# Antibody substitutions against a MoaD/ThiS family protein

The target is a MoaD/ThiS family protein from a Candidatus Bathyarchaeota archaeon.

Target sequence (residues unprefixed): MLRVKVVLFGHLREAVGCKELEIENLNITQVNDVIDFLKNKFPNFKEILGKLAPGEAIAILVNNKVALKNAELKNGDEVVLIPPISGG

Starting Fv (heavy chain H:, light chain L:, each numbered sequentially): VH: EVQLVESGGGLVQPGGSLRLSCAASGFTIYYDDMHWVRQAPGKGLEWVAYIDVVSGNTYYADSVKGRFTISADTSKNTAYLQMNSLRAEDTAVYYCARFSEIKISSDGDSFYWGQGTLVTVSS VL: DIQMTQSPSSLSASVGDRVTITCRASQSIKYSLAWYQQKPGKAPKLLIYSTDTLQSGVPSRFSGSRSGTDFTLTISSLQPEDFATYYCQQHSVHYPWTFGQGTKVEIK

Predicted structure:
Amino acid sequence: MLRVKVVLFGHLREAVGCKELEIENLNITQVNDVIDFLKNKFPNFKEILGKLAPGEAIAILVNNKVALKNAELKNGDEVVLIPPISGG
Amino acid sequence: EVQLVESGGGLVQPGGSLRLSCAASGFTIYYDDMHWVRQAPGKGLEWVAYIDVVSGNTYYADSVKGRFTISADTSKNTAYLQMNSLRAEDTAVYYCARFSEIKISSDGDSFYWGQGTLVTVSS
Amino acid sequence: DIQMTQSPSSLSASVGDRVTITCRASQSIKYSLAWYQQKPGKAPKLLIYSTDTLQSGVPSRFSGSRSGTDFTLTISSLQPEDFATYYCQQHSVHYPWTFGQGTKVEIK
């Protein structure tokens, strides 16, 4: 059983409806899988990611360290997702 | 405490309609998959339908497609099963079930089941 | 659809016995397998989900395991309250969700 804590910042919180949540899903092994899970669950999250400009990306931290989308996850890891800073 | 309470069952003639309700308390259904599962007298369990509440996505067993509609109202924290064109073979106890791969509260389980509501389709 | 085949269809056992029930999925469901207990006139009671995660309040004598597409429910020491029908269910991303046909456990 893989359990991953996800912490959301900015308008990603509004897209998901909370500041943080825990996902229990056996198909999650990488940060990509967390992002895909959220895209499939939350249409507004999917829309935000689909509208990123070229060169824009969400920032990813795994256990408080900068990470790439293909970073491997283990049970109990914390994934922080931060939207790019663009005019508010 | 977490509860799911089904209501709306009863006796109905073939071709008739019923709407079942599944009222949830102790948690919000917003992040959940809500399911209906039925059990005909003396038979095993048959999955009927689900709704992913936040996305609105639904899926139905072939035996009920086109006749049953699952829905949810987050403002009432309630899921529904609208059953139309009922047949004798729809006679069963109908259970509401909650499943979530997402936890917001540390003390919640992933699955909860209601106690069921009996639907009898008979002349 | 994914077929779930339970074995045996029924069994007789004595209090204190170790009981095993198996369930085979017709294709991969990874770890997405639940076990339920049902007594006559009652709703199904979830025992285990995700292969081996014990539901809150379920006694530790219940356990689950997996080998590929073969899943096992084990009751380490059967108690009088354990006489019931047991169902497996796949809860993977493959809809419809499907149940095994059930295994009746009777006292001998």
């Amino acid at each position: 059983m893989l359990r991953v804590k996800v912490v959301l910042f900015g308008h990603l919180r509004e897209a998901v409806g909370c500041k943080e949540l825990e996902i229990e899903n056996l198909n999650i092994t990488q940060v990509n899988d967390v992002i895909d899970f959220l895209k499939n669950k939350f249409p507004n999250f999917k829309e935000i990611l689909g509208k990123l400009a070229p060169g824009e990306a969400i920032a990813i931290l795994v256990n408080n360290k900068v990470a790439l989308k293909n970073a491997e996850l283990k049970n109990g890891d914390e994934v922080v997702l931060i939207p790019p800073i663009s005019g508010g | 405490e977490v509860q799911l309470v089904e209501s709306g069952g009863g006796l109905v003639q073939p071709g008739g309609s019923l709407r079942l309700s599944c009222a949830a308390s102790g948690f919000t259904i917003y992040y959940d998959d809500m399911h209906w599962v039925r059990q005909a007298p003396g038979k095993g369990l048959e999955w009927v339908a689900y709704i992913d509440v936040v996305s609105g996505n639904t899926y139905y067993a072939d035996s009920v497609k086109g006749r049953f509609t699952i829905s949810a109202d987050t403002s009432k924290n309630t899921a529904y099963l609208q059953m139309n064109s009922l047949r004798a073979e729809d006679t069963a106890v109908y259970y509401c079930a909650r499943f979530s791969e997402i936890k917001i509260s540390s003390d919640g389980d992933s699955f909860y089941w209601g106690q069921g509501t009996l639907v009898t389709v008979s002349s | 659809d994914i077929q779930m085949t339970q074995s045996p269809s029924s069994l007789s056992a004595s209090v204190g016995d170790r009981v095993t029930i198996t369930c085979r999925a017709s294709q991969s469901i990874k770890y997405s397998l639940a076990w339920y207990q049902q007594k006559p006139g009652k709703a199904p009671k979830l025992l285990i989900y995700s292969t081996d995660t014990l539901q809150s309040g379920v006694p530790s004598r219940f356990s689950g395991s997996r080998s590929g597409t073969d899943f096992t429910l084990t009751i380490s020491s059967l108690q009088p309250e354990d006489f019931a029908t047991y169902y497996c269910q796949q809860h993977s991303v493959h809809y419809p969700w499907t149940f095994g046909q059930g295994t009746k456990v009777e006292i001998k």

Every structure and binding outcome here is predicted, and none is measured.

## H:Lys103Arg and H:Ile104Val

The first candidate has arginine in place of H:Lys103 and valine in place of H:Ile104, both in CDR-H3. The lysine pairs its backbone with Glu22 and forms a salt bridge with Glu24, while the isoleucine rests against Cys18 and Leu21.

Computed binding goes up, and this becomes the parent. Arginine keeps both polar links despite nearing the like-charged Arg3, and valine contacts only Cys18. The broad guanidinium group may suit this acidic strand, but either substitution could be responsible.

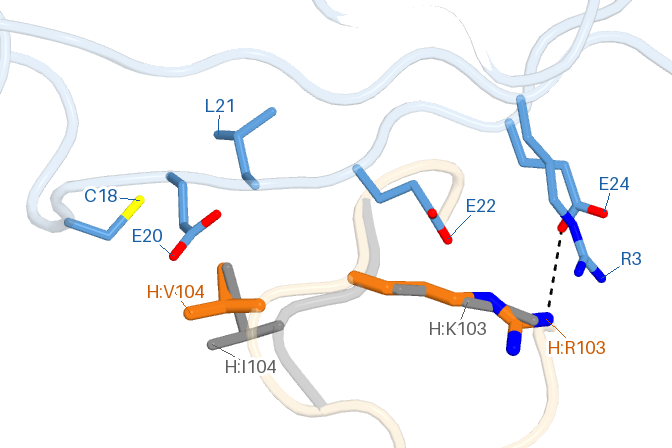
H:Lys103Arg and H:Ile104Val near Arg3, Cys18, Glu22 and Glu24, with old side chains gray, new ones orange and target residues blue. Each close-up shows one of several predicted models, with close polar atoms joined by dashes; a bond that most other predictions lack is treated as absent in the text.

## H:Tyr30Asn, H:Asp52Lys and L:Tyr31Pro

Asparagine goes in place of H:Tyr30, which grazes Val16 and Phe42, and lysine in place of H:Asp52, a salt-bridge partner of Lys41. Proline replaces L:Tyr31, which lies against Leu26.

Predicted binding drops sharply, and the parent stays. No reliable pose emerges, though repulsion between the new lysine and Lys41 is one plausible cause.

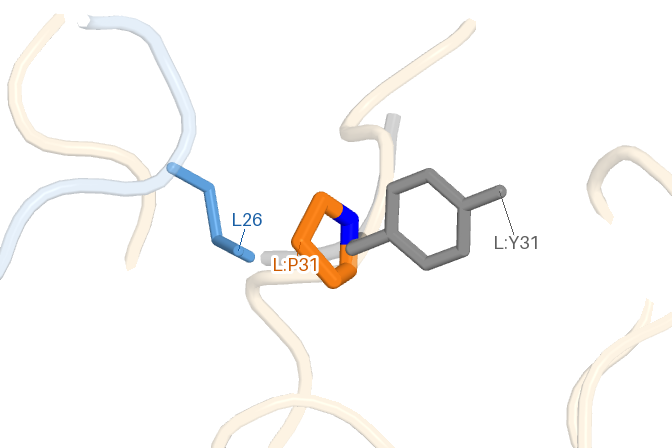
L:Tyr31Pro beside Leu26, laid onto the parent's pose.

## H:Val54Met and L:Thr53Leu

This candidate puts methionine in place of H:Val54, a CDR-H2 residue contacting Lys41 and Phe42, and leucine in place of L:Thr53, which brushes Met1.

The pair is predicted to be strongly deleterious and is dropped. The complex is too uncertain to read. Both side chains grow, so crowding is possible at either site.

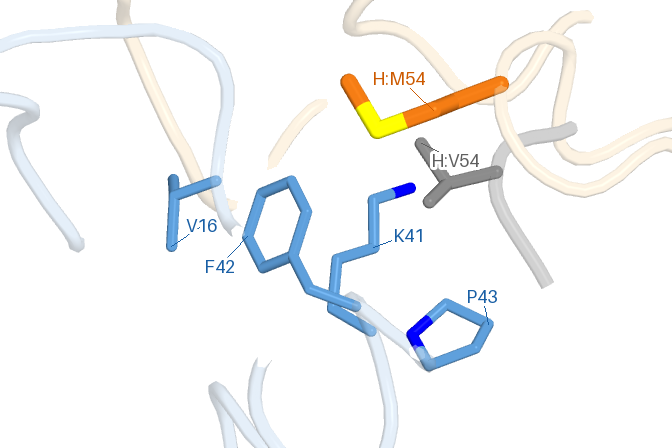
H:Val54Met with Val16, Lys41, Phe42 and Pro43.

## H:Arg103His and H:Val104Trp

Histidine in place of H:Arg103 changes the residue linked to Glu22 and Glu24. Tryptophan in place of H:Val104 changes the one against Cys18.

Computed binding goes far down, so the parent stands. With no dependable pose, I can only infer that the mostly neutral histidine serves the glutamates poorly, or that the indole is too large.

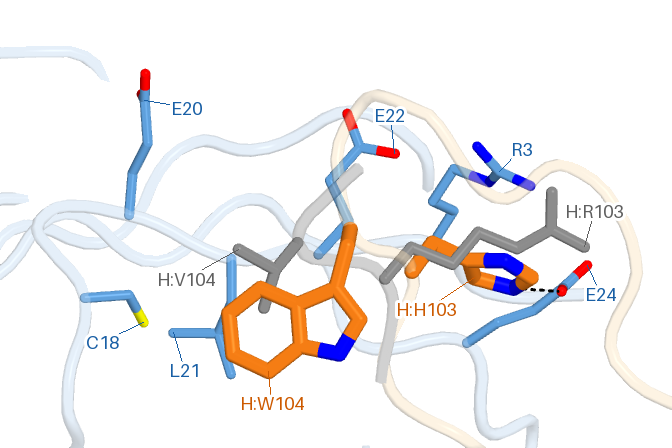
H:Arg103His and H:Val104Trp near Cys18, Leu21, Glu22 and Glu24.

## H:Asp32Ser and H:Ser55Asn

Here serine stands in place of H:Asp32, at the edge of Lys41, and asparagine in place of H:Ser55, which touches Pro43.

Together they are predicted to improve binding, and both carry forward. The serine has no lasting contact, and the asparagine skims Asn40 and Lys41. H:Arg103 gains a salt bridge to Glu22, while H:Tyr31 loses its backbone hydrogen bond to Lys41 and H:Glu101 its packing against Asn25. This mixed exchange does not clearly explain the gain.

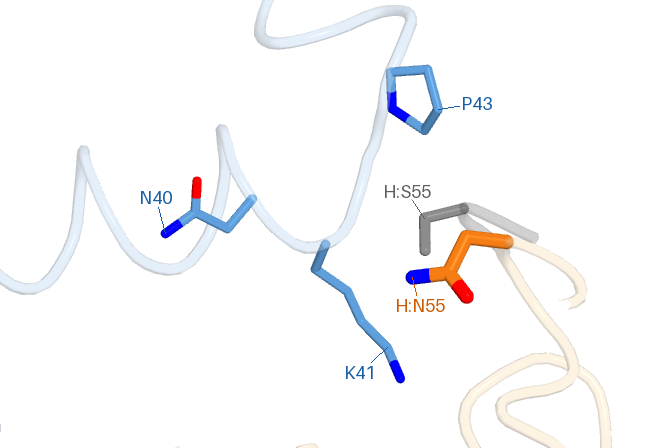
H:Ser55Asn beside Asn40, Lys41 and Pro43.

## H:Glu101Arg, H:Ser110Gly and L:Tyr31His

Arginine goes in place of H:Glu101, which pairs backbones with Glu24, hydrogen-bonds to Asn25 and leans on Phe37. Glycine replaces H:Ser110, a hydrogen-bond partner of Glu24, and histidine replaces L:Tyr31 against Leu26.

The combination is predicted to diminish binding and is set aside. Arginine retains the backbone pairing and Phe37, histidine retains Leu26, and L:Ser50 picks up Met1. The bond to Asn25 and the serine's bond to Glu24 disappear, which may contribute to the decline.

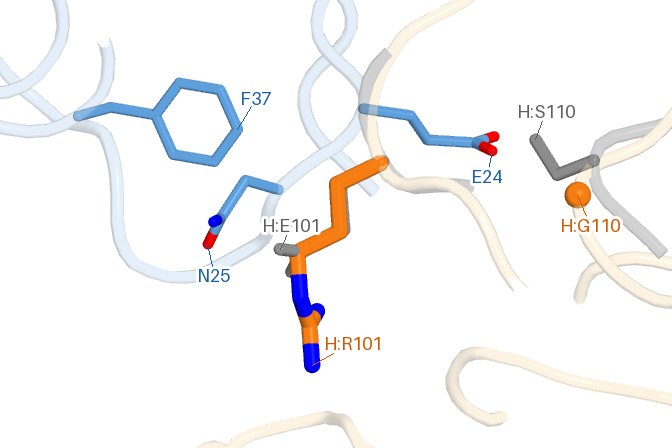
H:Glu101Arg and H:Ser110Gly with Glu24, Asn25 and Phe37.

## H:Ile102Tyr and H:Arg103Pro

This candidate has tyrosine in place of H:Ile102, which nestles among Leu21, Phe37, Lys41 and Phe42. It also has proline in place of H:Arg103, which holds Glu22 by backbone and side chain.

Predicted binding is severely impaired, and neither is kept. No credible pose results. Proline lacks both the charge and the backbone NH useful for strand pairing, and tyrosine may overfill the hydrophobic patch.

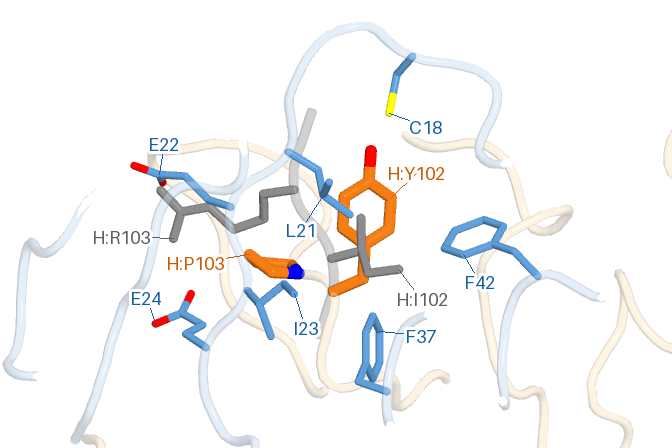
H:Ile102Tyr and H:Arg103Pro near Leu21, Glu22, Phe37 and Phe42.

## H:Glu101Asp

Aspartate in place of H:Glu101 shortens the residue that meets Glu24, Asn25 and Phe37 by one methylene.

Computed binding goes down, so glutamate stays. Aspartate keeps those contacts and adds packing against Asn25, while L:Ser50 reaches Met1. The contacts do not account for the loss, though glutamate's length may allow better geometry.

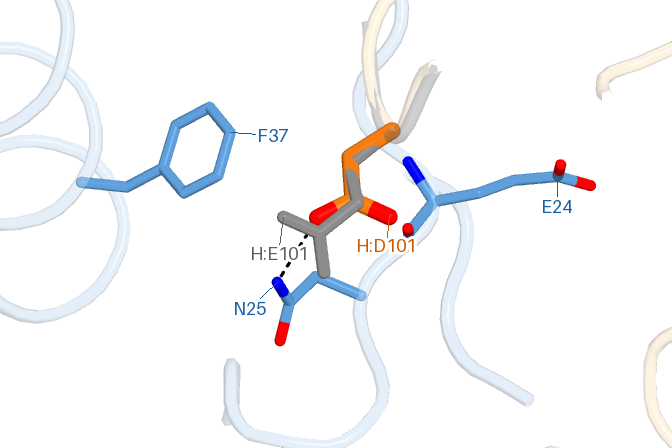
H:Glu101Asp beside Glu24, Asn25 and Phe37.

## H:Val54Pro and L:Tyr31Thr

Proline goes in place of H:Val54, against Lys41 and Phe42, and threonine in place of L:Tyr31, against Leu26.

The pair is predicted to be about neutral, and the parent is unchanged. Proline keeps both of valine's partners, H:Tyr30 settles onto Phe42, and threonine only grazes Leu26. Both may be tolerated, or a gain may cancel a loss.

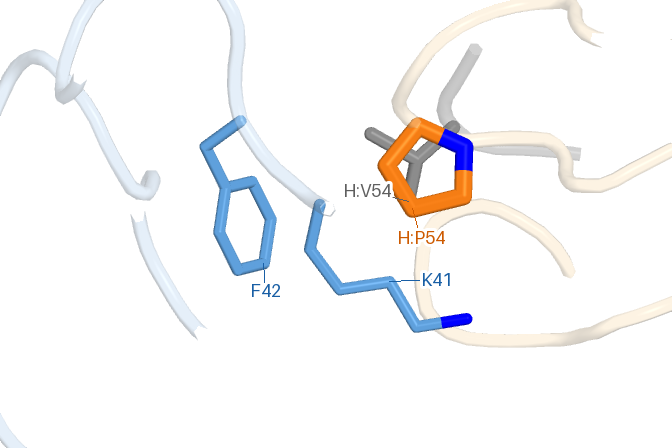
H:Val54Pro with Lys41 and Phe42.

## H:Asp52Met, H:Val54Pro and L:Ser32Ala

Methionine in place of H:Asp52 changes a salt-bridge partner of Lys41. It comes with proline in place of H:Val54, against Lys41 and Phe42, and alanine in place of L:Ser32, which brushes Leu26.

This set is predicted to boost binding and becomes the parent. Methionine lightly touches Asn40 and Lys41, and alanine still brushes Leu26. Proline and H:Tyr30 both rest on Phe42, while proline and H:Ile102 sit clear of Lys41.

The salt bridge from H:52 appears dispensable, perhaps because H:Asp33 offers Lys41 another. The added packing on Phe42 may help, but it also appears in the preceding neutral candidate, so no single substitution earns the credit.

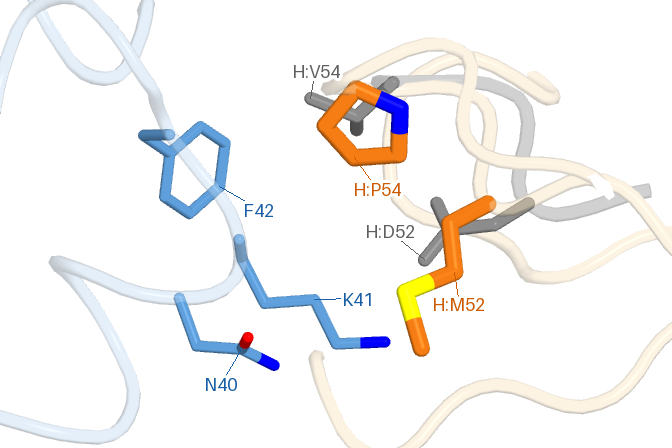
H:Asp52Met and H:Val54Pro near Asn40, Lys41 and Phe42.

## H:Tyr31Glu and L:Ala32Lys

Glutamate goes in place of H:Tyr31, a CDR-H1 residue that hydrogen-bonds to the backbone of Val16 and Gly17 and lies against Cys18 and Phe42. Lysine replaces L:Ala32 near Leu26.

Computed binding falls steeply, and both are discarded. Glutamate keeps only Phe42, and lysine finds no stable partner. H:Val104 leaves Cys18 and L:Lys30 loses its bond to Asn27, despite extra packing by H:Pro54 and H:Arg103. A carboxylate cannot donate a hydrogen bond as tyrosine's hydroxyl can, which probably matters.

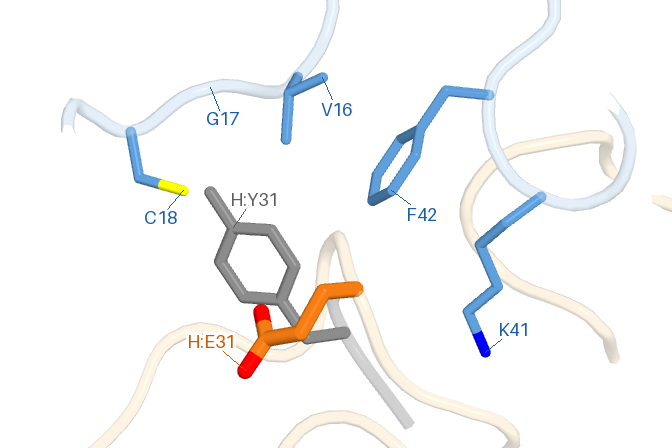
H:Tyr31Glu with Val16, Gly17, Cys18 and Phe42.

## H:Tyr30Phe, H:Pro54Leu and H:Ile102Thr

This candidate has phenylalanine in place of H:Tyr30, leucine in place of H:Pro54 and threonine in place of H:Ile102. All the old residues contact Phe42, and the isoleucine also meets Leu21 and Phe37.

The trio is predicted to impair binding greatly, leaving the parent in place. No trustworthy pose is found. Threonine may be too small and polar for the patch, and leucine, like methionine earlier, may be too long for H:54.

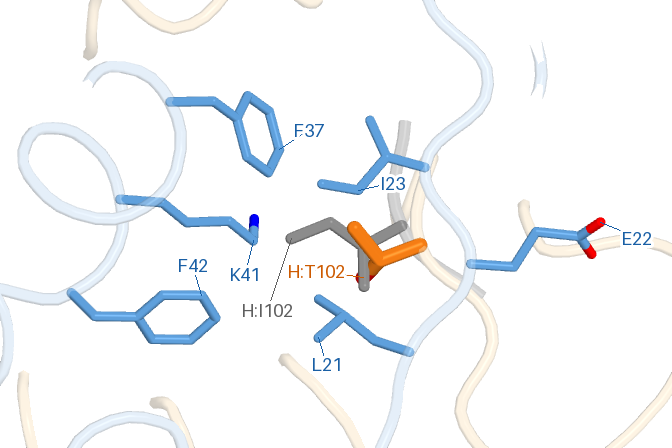
H:Ile102Thr near Leu21, Phe37 and Phe42.

## H:Ser105Glu

Glutamate in place of H:Ser105 adds a charge at a CDR-H3 position with no persistent target contact.

Computed binding holds roughly level, and serine is retained. Glutamate finds no partner either, suggesting that this position faces solvent.

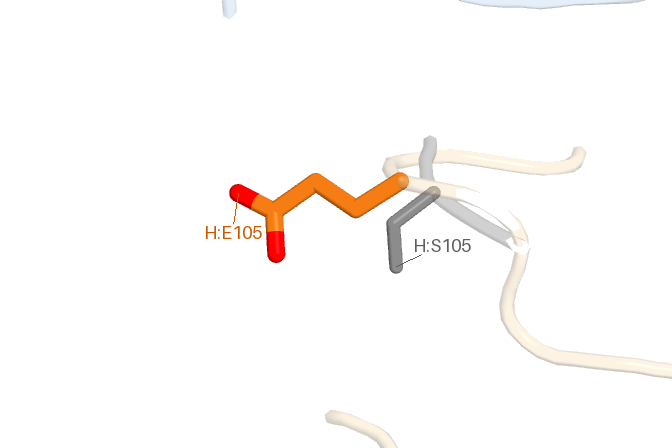
H:Ser105Glu, with no target residue close enough to draw.

## H:Tyr31Asn and L:Tyr49Val

Asparagine goes in place of H:Tyr31, the partner of Val16, Gly17, Cys18 and Phe42. Valine goes in place of L:Tyr49, a framework residue lying against Met1.

These are predicted to be highly deleterious and are not kept. Asparagine touches only Phe42, valine loses Met1, and H:Ser110 lets go of Glu24. Asparagine can donate hydrogen bonds but is probably too short to reach the backbone that tyrosine does.

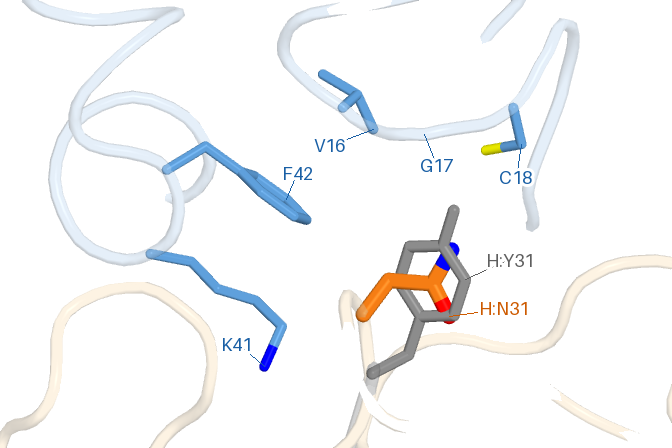
H:Tyr31Asn with Val16, Gly17, Cys18 and Phe42.

## H:Tyr31Met and L:Ala32Leu

Next comes methionine in place of H:Tyr31, which spans Val16 to Cys18 and Phe42, with leucine in place of L:Ala32 beside Leu26.

Predicted binding is much diminished, so the parent stays. Methionine holds only Phe42, and leucine grazes Asn27. H:Ile102 regains Lys41, but H:Ser110 loses Glu24.

Every replacement for H:Tyr31 forfeits the backbone bonds and Cys18, suggesting that a long ring tipped with a donor is what fits. Each has a light-chain substitution alongside it, however, so this remains an inference.

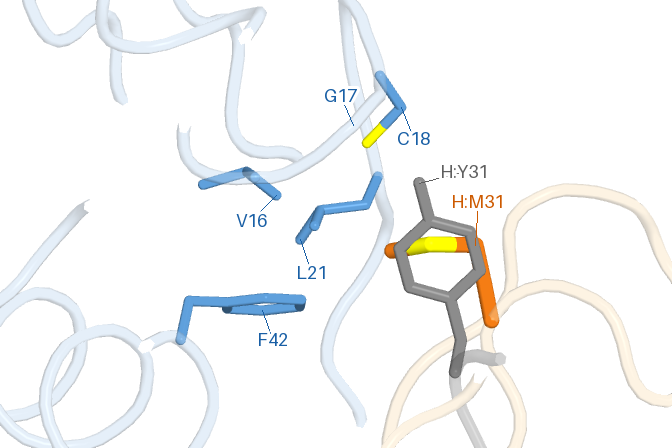
H:Tyr31Met near Val16, Gly17, Cys18 and Phe42.

## L:Ser92Tyr

Tyrosine in place of L:Ser92 enlarges a CDR-L3 residue that has no regular contact with the target.

The substitution is predicted to be beneficial and joins the parent. Tyrosine makes no consistent target contact either, so the contacts leave the gain unexplained. It might steady the neighboring loops.

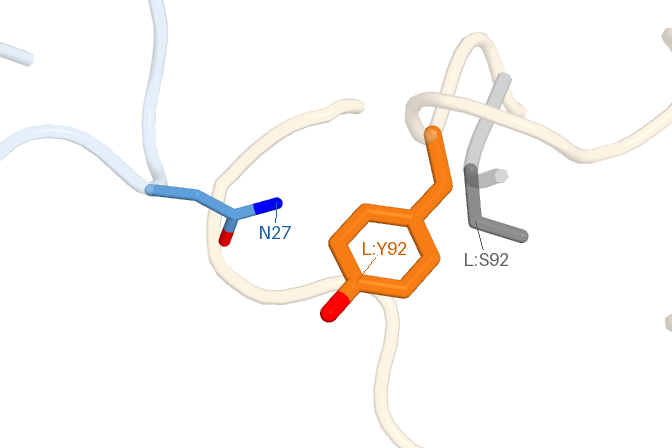
L:Ser92Tyr with Asn27.

## H:Tyr30Arg, H:Glu101Asp and L:Thr51Ala

Arginine goes in place of H:Tyr30, against Phe42, and aspartate in place of H:Glu101, against Glu24, Asn25 and Phe37. Alanine replaces L:Thr51, which has no lasting target contact.

Computed binding goes down, and the parent is kept. Arginine leaves Phe42 and skims Val16 and Gly17, while alanine stays out of contact. Aspartate keeps glutamate's partners and adds a salt bridge to Lys41, which H:Pro54 also touches. Since aspartate alone is predicted to be deleterious, it may contribute here, as may the lost aromatic packing.

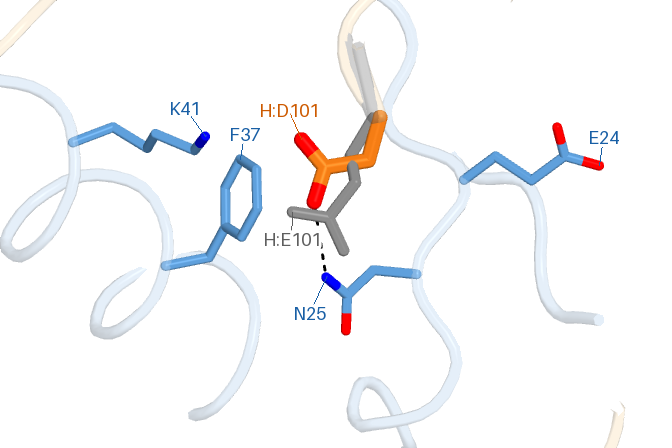
H:Glu101Asp with Glu24, Asn25, Phe37 and Lys41.

## The resulting design

The best design overall is the L:Ser92Tyr candidate, which also carries H:Asp32Ser, H:Asp52Met, H:Val54Pro, H:Ser55Asn, H:Lys103Arg, H:Ile104Val and L:Ser32Ala. Its predicted binding is far better than the starting design's, and its interface is confidently modelled.

Final Fv: VH: EVQLVESGGGLVQPGGSLRLSCAASGFTIYYSDMHWVRQAPGKGLEWVAYIMVPNGNTYYADSVKGRFTISADTSKNTAYLQMNSLRAEDTAVYYCARFSEIRVSSDGDSFYWGQGTLVTVSS VL: DIQMTQSPSSLSASVGDRVTITCRASQSIKYALAWYQQKPGKAPKLLIYSTDTLQSGVPSRFSGSRSGTDFTLTISSLQPEDFATYYCQQHYVHYPWTFGQGTKVEIK

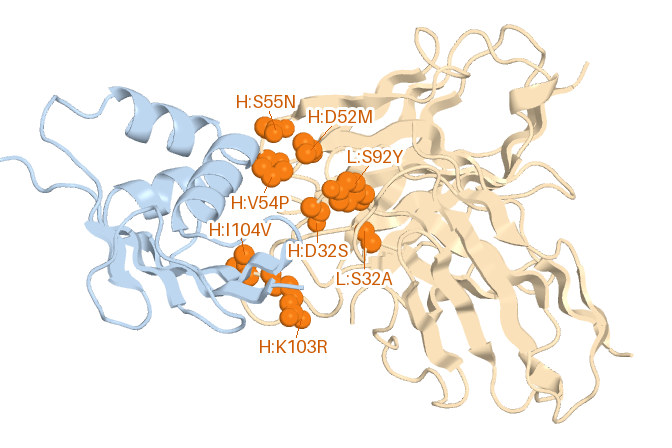
The final complex, with the target pale blue, the binder pale orange and side chains that differ from the start as orange spheres.

## What this target wants

The predictions favor a CDR-H3 that pairs its backbone with Glu22 and Glu24. That stretch does best with glutamate at H:101 bonding to Asn25, isoleucine at H:102 among Leu21, Phe37 and Phe42, arginine at H:103 bridging to Glu22, and a compact valine at H:104 against Cys18.

They also favor nonpolar cover for Phe42 from H:Tyr30, H:Tyr31 and a compact residue such as proline at H:54, with H:Tyr31 also bonding to the Val16 and Gly17 backbone. In the final model, H:Asp33 pairs with Lys41, while H:Asn55 bonds to the Asn40 backbone and touches Pro43. On the light chain, L:Lys30 and L:Tyr31 cover Leu26, and the lysine bonds to Asn27. Tyrosine at L:92 helps computed binding without a steady contact.

Aspartate at H:101 is the one substitution predicted to be deleterious on its own. With less certainty, since the changes come in groups, the predictions argue against replacing H:Tyr31 or H:Ile102, removing the charge at H:103, placing a positive charge at H:52, and using long or bulky side chains at H:54, H:104 or L:32.